Scientist: The starting design is a 65-residue minibinder against a phage gp6-like head-tail connector protein.

Target: MIVPLADLKVHLRVDHDAEDWLITNIGLAAELRVRNWIGRPIYAAAEDLPPATDPRYNRYQMVADEAIIVAIMQLADRMYQQRSGEGDSQGDAVPPRTVRDLLSGYRVFFPAPEAGEGW

Starting binder: SLMRRFRRVARANGQLPEFRRLVRAEDPLAFIEAADAIGIDPFDAALVFSAAVQSPEDRRELLAN

Computed backbone of the complex, before any changes:
């Protein structure tokens, strides 16, 4: 988990524990949406990066920086505000414009086919 | 409803047993990743998982066949 629950709760301005599972799960979903959008694996710290001998290794793997963290928090906030399941914007794989602007420099130029990324 | 749509897609992909296992294991990351792999929106999966962990009725609905 890249953005810990405590940081998510601060961002969402939640001061109770009743929704900890929901907020955790929303945060994890936001991480996956960012990873899918930029086409590269993201890790919380440098010690989490797989070595080149690991099957998970990707030459575009990265450690999350401030822009990635802000993108995750903005997506999590959007979903938390919409948690009732109303509106179809939540089914869209394309992030909001503000998130896309944050992530534009992080995207791999040739987005991977479903089976993997070619160069 | 969201739970009904989730179960319909999961059943069509033969994944209901795996999602039941992941709810019982309380493993939200694996649950959300598995849902994404069959085309279910990760945020919808997050809502379903949260409901199934926190509500015996929602858990029973997800686990029923």
């Amino acid at each position: 988990m890249i953005v810990p629950l405590a940081d998510l709760k601060v961002h969402l301005r939640v001061d109770h524990d009743a929704e900890d599972w929901l907020i955790t799960n929303i945060g994890l979903a936001a991480e996956l949406r960012v990873r899918n959008w930029i086409g590269r694996p993201i890790y919380a710290a440098a010690e989490d990066l797989p070595p080149a001998t690991d099957p998970r290794y990707n030459r575009y793997q990265m450690v999350a920086d401030e822009a990635i963290i802000v993108a995750i928090m903005q997506l999590a906030d959007r979903m938390y505000q919409q948690r009732s399941g109303e509106g179809d914007s939540q089914g869209d794989a394309v992030p909001p414009r503000t998130v896309r602007d944050l992530l534009s420099g992080y995207r791999v130029f040739f987005p991977a086919p479903e089976a993997g990324e070619g160069w | 409803s969201l739970m009904r749509r989730f179960r319909r897609v999961a059943r069509a992909n033969g994944q209901l047993p795996e999602f039941r296992r992941l709810v019982r294991a309380e493993d939200p990351l694996a649950f959300i990743e598995a849902a994404d792999a069959i085309g279910i929106d990760p945020f919808d999966a997050a809502l379903v998982f949260s409901a199934a962990v926190q509500s015996p009725e929602d858990r029973r609905e997800l686990l029923a066949n």

How does it sit?

Colleague: All the structures and binding outcomes here come from computation, not measurement. The binder's third and fourth helices lie against a mostly helical surface. Binder Glu26, Pro28, Phe49, Val53 and Gln54 gather around target Trp21. Binder Ile32 and Ala46 rest against target Asn25, to which binder Ser50 hydrogen-bonds. Further along, binder Phe43 and Leu47 meet target Met79, and binder Asp41 forms a salt bridge with target Arg33. Each variant is made from, and compared with, the best design so far, the incumbent.

Scientist: What happens with Asp36→Leu in helix 3 and Phe43→Asp in helix 4?

Colleague: Predicted binding is far weaker. In the incumbent, binder Asp36 touches target Leu32 and hydrogen-bonds to Asn36, while binder Phe43 lies among target Ala29, Ala30, Arg33, Leu75 and Met79. The variant cannot be placed reliably. Burying a carboxylate in that largely nonpolar patch is probably costly, but losing the hydrogen bond may matter too.

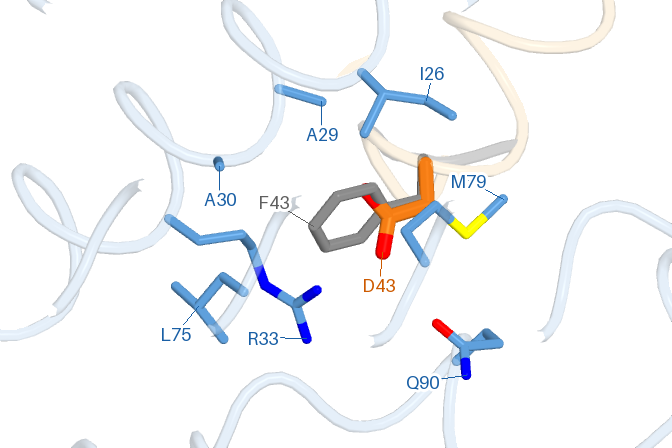
Phe43→Asp overlaid on the incumbent's pose near target Ala29, Arg33 and Met79, with the old side chain gray, the new one orange and target residues blue. Each close-up shows one of several predicted models, with close polar atoms joined by dashes; a bond that most other predictions lack is treated as absent in the text.

Scientist: And Ile32→Ala in helix 3, with Phe43→Arg?

Colleague: This variant is also predicted to bind far worse, and its pose is uncertain. Alanine removes much of the side chain that meets target Asn25, and arginine brings a positive charge to the hydrophobic patch beside target Arg33. Either could be responsible.

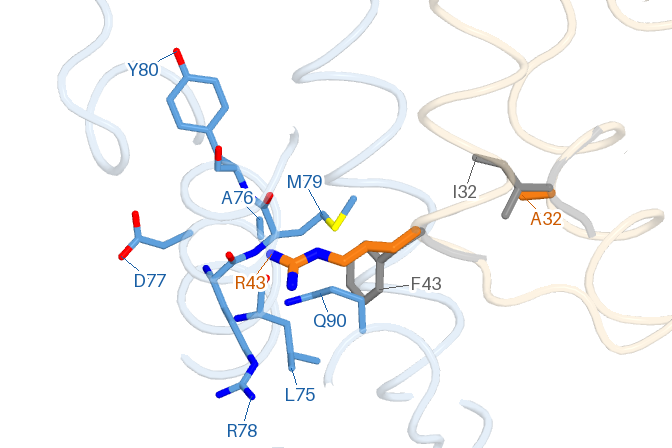
Phe43→Arg and Ile32→Ala overlaid on the incumbent's pose, with target Leu75, Arg78 and Met79.

Scientist: What about Pro28→Ser, early in helix 3?

Colleague: Predicted binding is about the same, so the starting design stays. Proline's contacts with target Trp21 and Leu28 give way to a serine hydrogen bond with target Asn25, and binder Gln54 loses its bond to the backbone of target Ala18. The gain and losses seem to cancel.

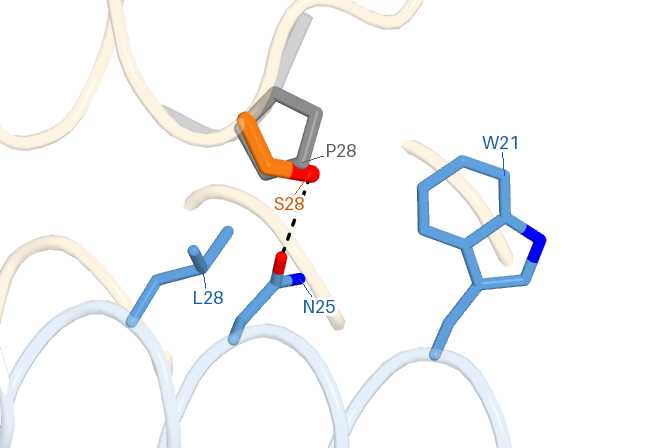
Pro28→Ser with target Trp21, Asn25 and Leu28.

Scientist: How do Phe43→Leu and Val53→Ile, both in helix 4, fare?

Colleague: Together they are expected to enhance affinity, and this variant becomes the incumbent. Of the phenylalanine's partners, leucine keeps only target Met79, while isoleucine sits against target Trp21 as valine does. Binder Pro42 also loses touch with target Leu32. Leucine may fit its patch more comfortably, or isoleucine's extra carbon may cover the tryptophan better, but neither substitution can be credited separately.

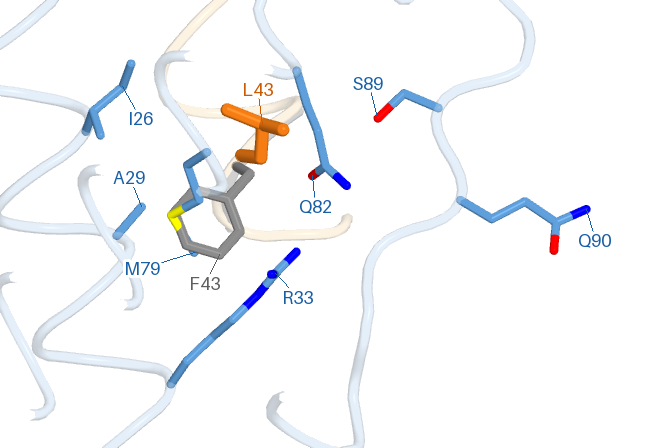
Phe43→Leu with target Ile26, Ala29, Arg33 and Met79.

Scientist: In the same helix, what do Ala46→Met and Leu47→His do?

Colleague: They are expected to reduce affinity greatly. In the incumbent, binder Ala46 lies against target Asn25, and binder Leu47 now leans on target Arg83. No dependable arrangement emerges for the variant. Methionine may be too long for the space between the helices, though histidine could contribute.

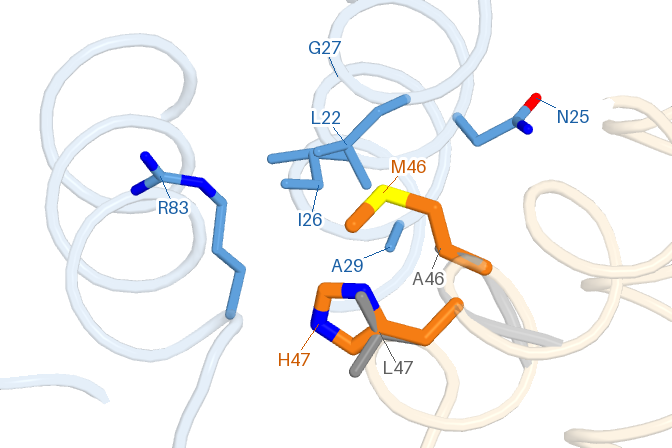
Ala46→Met and Leu47→His overlaid on the incumbent's pose, with target Leu22, Asn25 and Arg83.

Scientist: And Leu47→Gln alone?

Colleague: Predicted binding is essentially unchanged, and leucine stays. Glutamine keeps the contact with target Arg83 and adds a hydrogen bond to the backbone of Ser84. Elsewhere, binder Glu33 pairs with target Arg35, binder Asp41 bonds to the backbone of target Gly91, and binder Pro42 regains target Leu32. New polar contacts must repay the cost of shedding water, which may be why these bring no benefit.

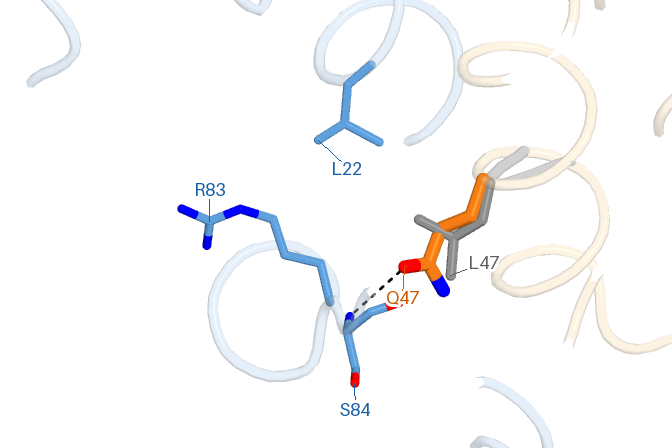
Leu47→Gln with target Leu22, Arg83 and Ser84.

Scientist: What comes of Gln54→Glu, late in helix 4?

Colleague: The variant is predicted to bind better and takes over as incumbent. Glutamate still lies against target Trp21, but it lacks glutamine's amide donor and loses the hydrogen bond to the backbone of target Ala18. The contacts do not explain the improvement.

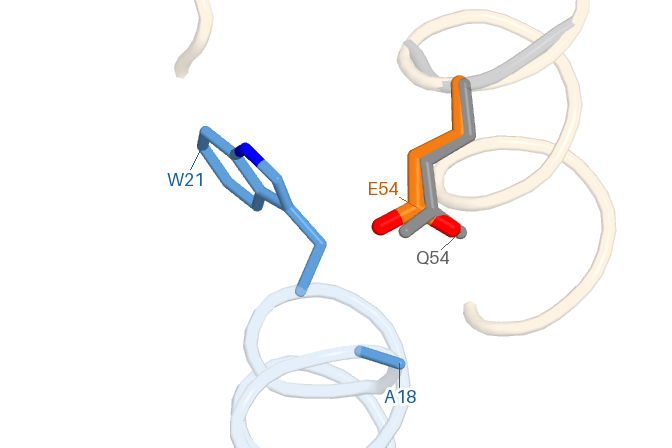
Gln54→Glu with target Ala18 and Trp21.

Scientist: How about Asp41→Glu, in the loop before helix 4?

Colleague: Expected affinity hardly moves, so aspartate remains. In the incumbent it forms the salt bridge with target Arg33 and touches Gly91, whereas the longer glutamate only grazes target Ser89, Gln90 and Asp92. That suggests this salt bridge contributes little overall.

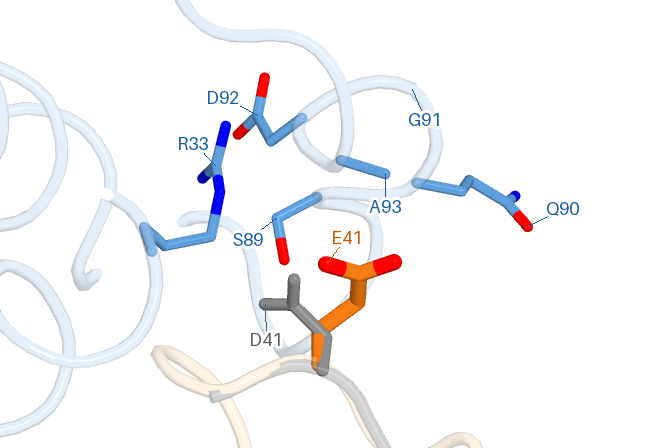
Asp41→Glu with target Arg33, Ser89, Gln90, Gly91 and Asp92.

Scientist: What about Leu43→Thr together with Ile53→Thr?

Colleague: Predicted binding is weaker, and neither is kept. Binder Thr43 still reaches target Met79, while binder Thr53 trades packing against target Trp21 for a hydrogen bond to it. Binder Ile32 shifts from target Asn25 to Ala29, binder Glu26 leaves target Trp21, and the binder's Asp41 salt bridge disappears. Smaller, more polar side chains probably cover one or both hydrophobic sites less well.

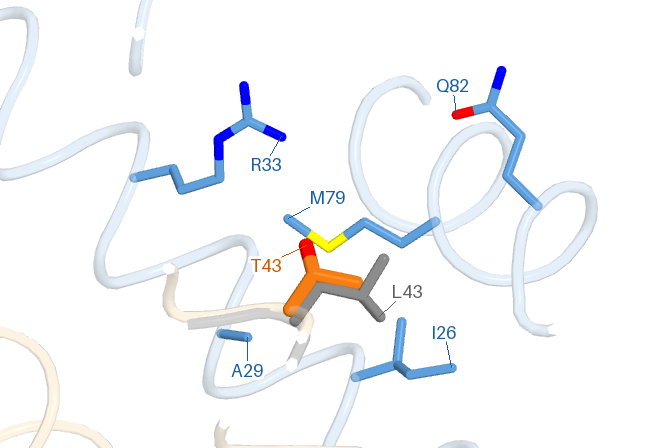
Leu43→Thr with target Ile26, Ala29, Arg33 and Met79.

Scientist: And Glu33→Asp, in helix 3?

Colleague: It is predicted to bind far worse. The glutamate only brushes target Leu32 and Arg35, while aspartate makes a salt bridge with that arginine, so the contacts do not account for the loss. Aspartate is less favorable in helices than glutamate and might unsettle this one, but that is conjecture.

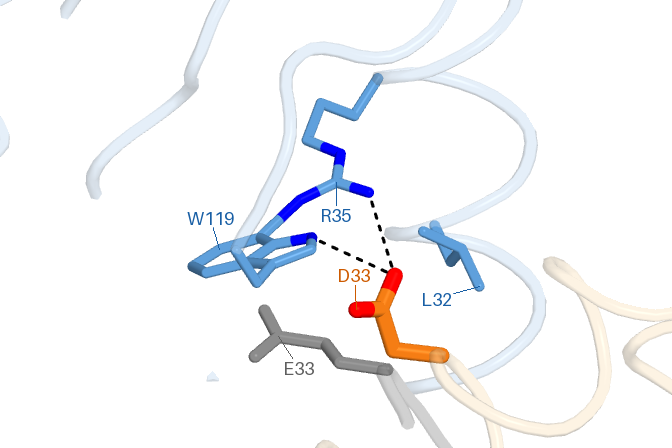
Glu33→Asp with target Leu32, Arg35 and Trp119.

Scientist: What does Ala46→Asn do by itself?

Colleague: It is expected to reduce affinity sharply. Alanine's methyl group fits against target Asn25, and with asparagine there the binder has no trustworthy placement. Together with the earlier methionine variant, this suggests that the helices approach too closely for a larger side chain, whether polar or nonpolar.

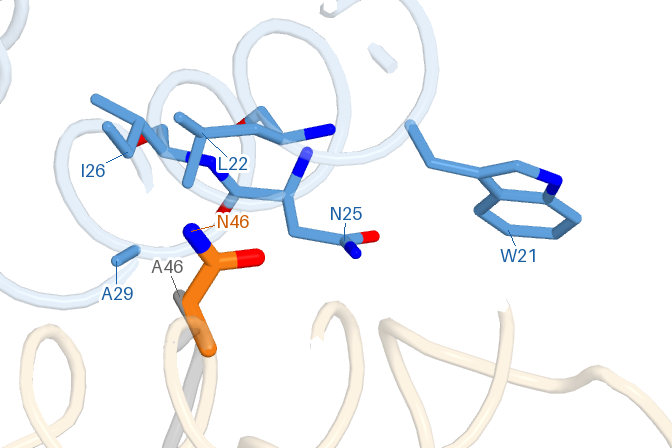
Ala46→Asn overlaid on the incumbent's pose, with target Leu22, Asn25 and Ile26.

Scientist: One helical turn along, how does Ser50→Thr fare?

Colleague: Predicted binding is stronger, making this the new incumbent. Threonine preserves serine's hydrogen bond to target Asn25 and its contact with Leu22, and also reaches target Trp21. The added methyl group plausibly fills space while the hydroxyl keeps its role. Binder Leu47 loses contact with target Arg83 along the way.

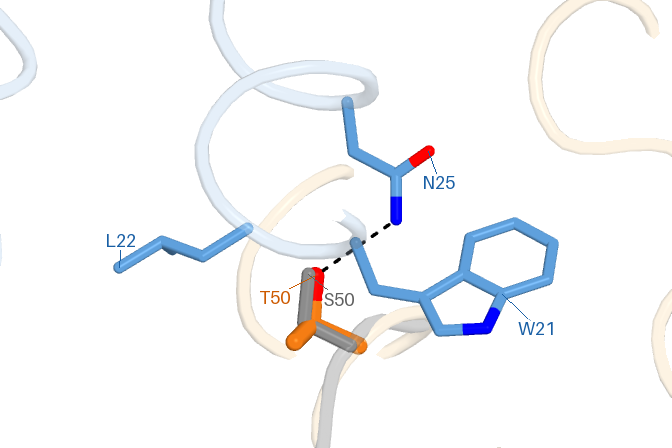
Ser50→Thr with target Trp21, Leu22 and Asn25.

Scientist: What about Gln15→Glu, in helix 2?

Colleague: The variant is predicted to bind about equally well and is not carried forward. Neither side chain has a lasting contact with the target, which probably explains the indifference to charge. Binder Leu47 regains target Arg83 without evident benefit.

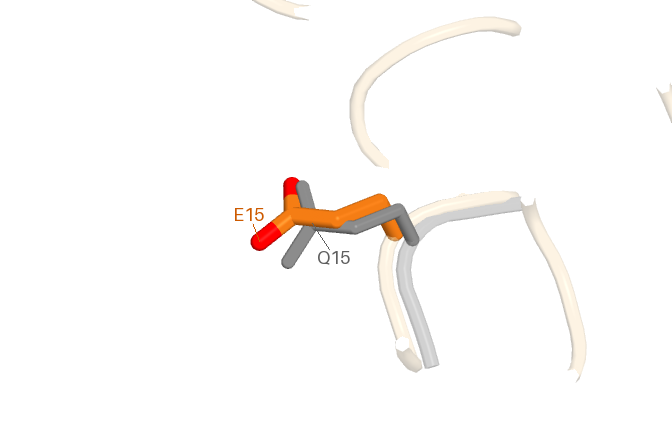
Gln15→Glu, with no target residue near enough to be drawn.

Scientist: And Pro28→Leu?

Colleague: Predicted binding is much weaker. Proline nestles against target Trp21 and Leu28, but the leucine variant has no well-defined pose. Since serine is tolerated here in the starting design, leucine's bulk is a likelier cause than the loss of the proline ring.

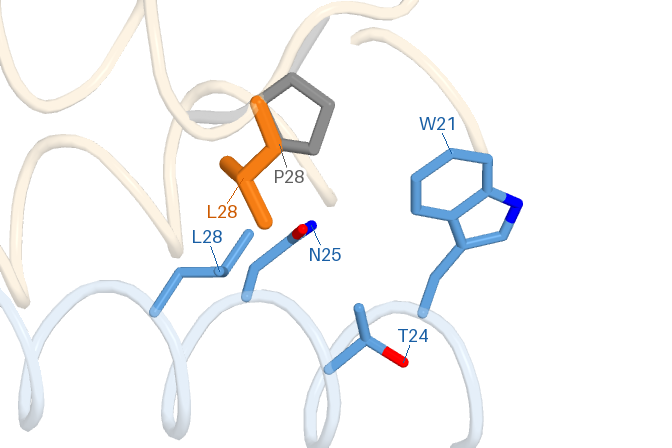
Pro28→Leu overlaid on the incumbent's pose, with target Trp21, Thr24, Asn25 and Leu28.

Scientist: What happens with Leu2→Tyr in helix 1, plus Ile32→Tyr?

Colleague: The pair is expected to reduce affinity greatly, and the variant's position on the target is unclear. In the incumbent, binder Leu2 makes no consistent target contact, whereas binder Ile32 rests on target Asn25. Crowding by an aromatic ring at position 32 is plausible, though an effect of Tyr2 on the binder's fold cannot be excluded.

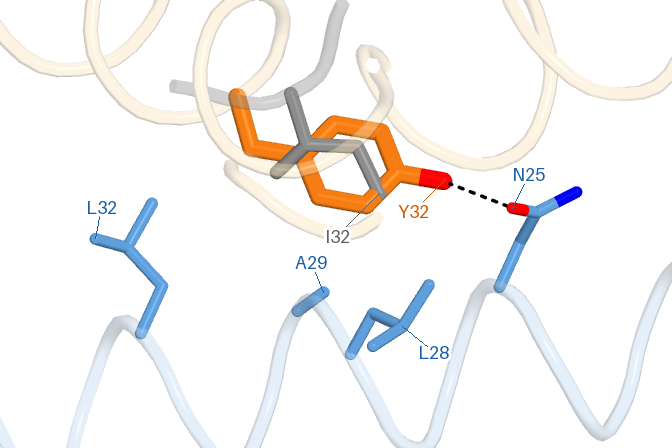
Ile32→Tyr with target Asn25, Leu28, Ala29 and Leu32.

Scientist: How about Leu29→Arg, in helix 3?

Colleague: This variant is predicted to bind better and becomes the incumbent. Arginine retains leucine's contact with target Leu28 and adds a salt bridge to target Glu31, although binder Glu33 no longer lies against target Leu32. Arginine's hydrocarbon stem seems to do leucine's job while its charged tip reaches the neighboring acid.

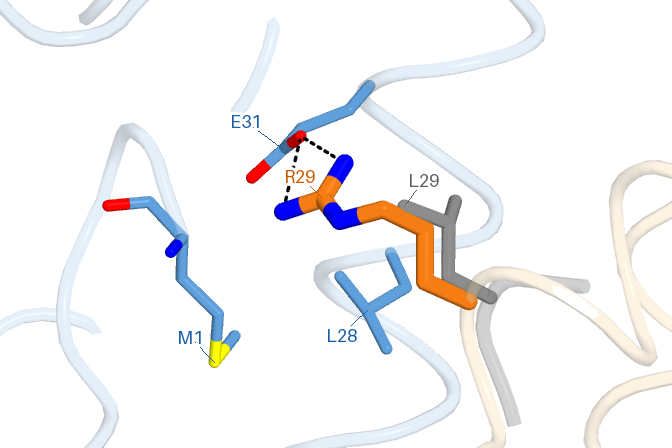
Leu29→Arg with target Met1, Leu28 and Glu31.

Scientist: Which design is best overall?

Colleague: That last incumbent, which carries Leu29→Arg, Phe43→Leu, Ser50→Thr, Val53→Ile and Gln54→Glu. It is predicted to bind far better than the starting design, and its interface is modelled with confidence.

Final binder: SLMRRFRRVARANGQLPEFRRLVRAEDPRAFIEAADAIGIDPLDAALVFTAAIESPEDRRELLAN

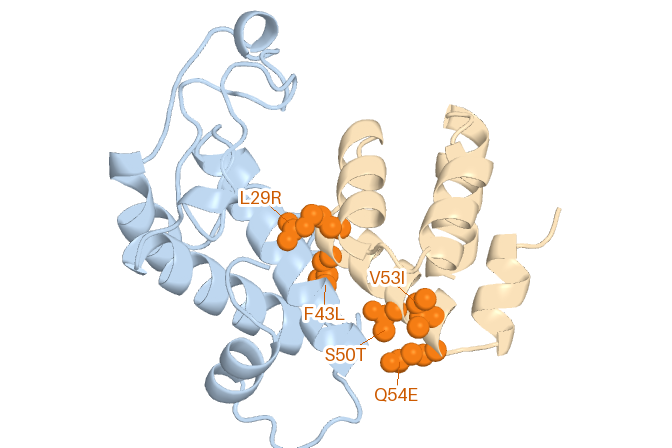
The whole final complex, with the target pale blue, the binder pale orange and the side chains that differ from the start as orange spheres.

Scientist: So what does this target want from a binder?

Colleague: The predictions favor close packing around target Trp21, supplied by binder Glu26, Pro28, Phe49, Thr50, Ile53 and Glu54. Glutamate is preferred to glutamine at position 54, for reasons the contacts leave open. Target Asn25 is met by binder Ile32, a small Ala46 and Thr50, which offers both a hydroxyl for hydrogen bonding and a methyl for packing.

Further along, the favored design sets a nonpolar Leu43 against target Ile26 and Met79, though its advantage appears only together with binder Ile53. At binder position 29, a long, positively charged side chain suits target Leu28 and Glu31. Binder Asp36, Asp41 and Pro42 complete the interface around target Leu32, Arg33 and Asn36. The binder tolerates glutamate at positions 15 and 41, and glutamine at 47.

The predictions argue against enlarging binder Pro28 or Ala46, and against aspartate at position 33. Less certainly, because the evidence comes from paired substitutions, they disfavor charge at 43, threonine at 43 and 53, and alanine or tyrosine at 32. An extra hydrogen bond or salt bridge does not guarantee stronger predicted binding. The most readily explained gains come from side chains that keep their existing contacts while adding a compatible one.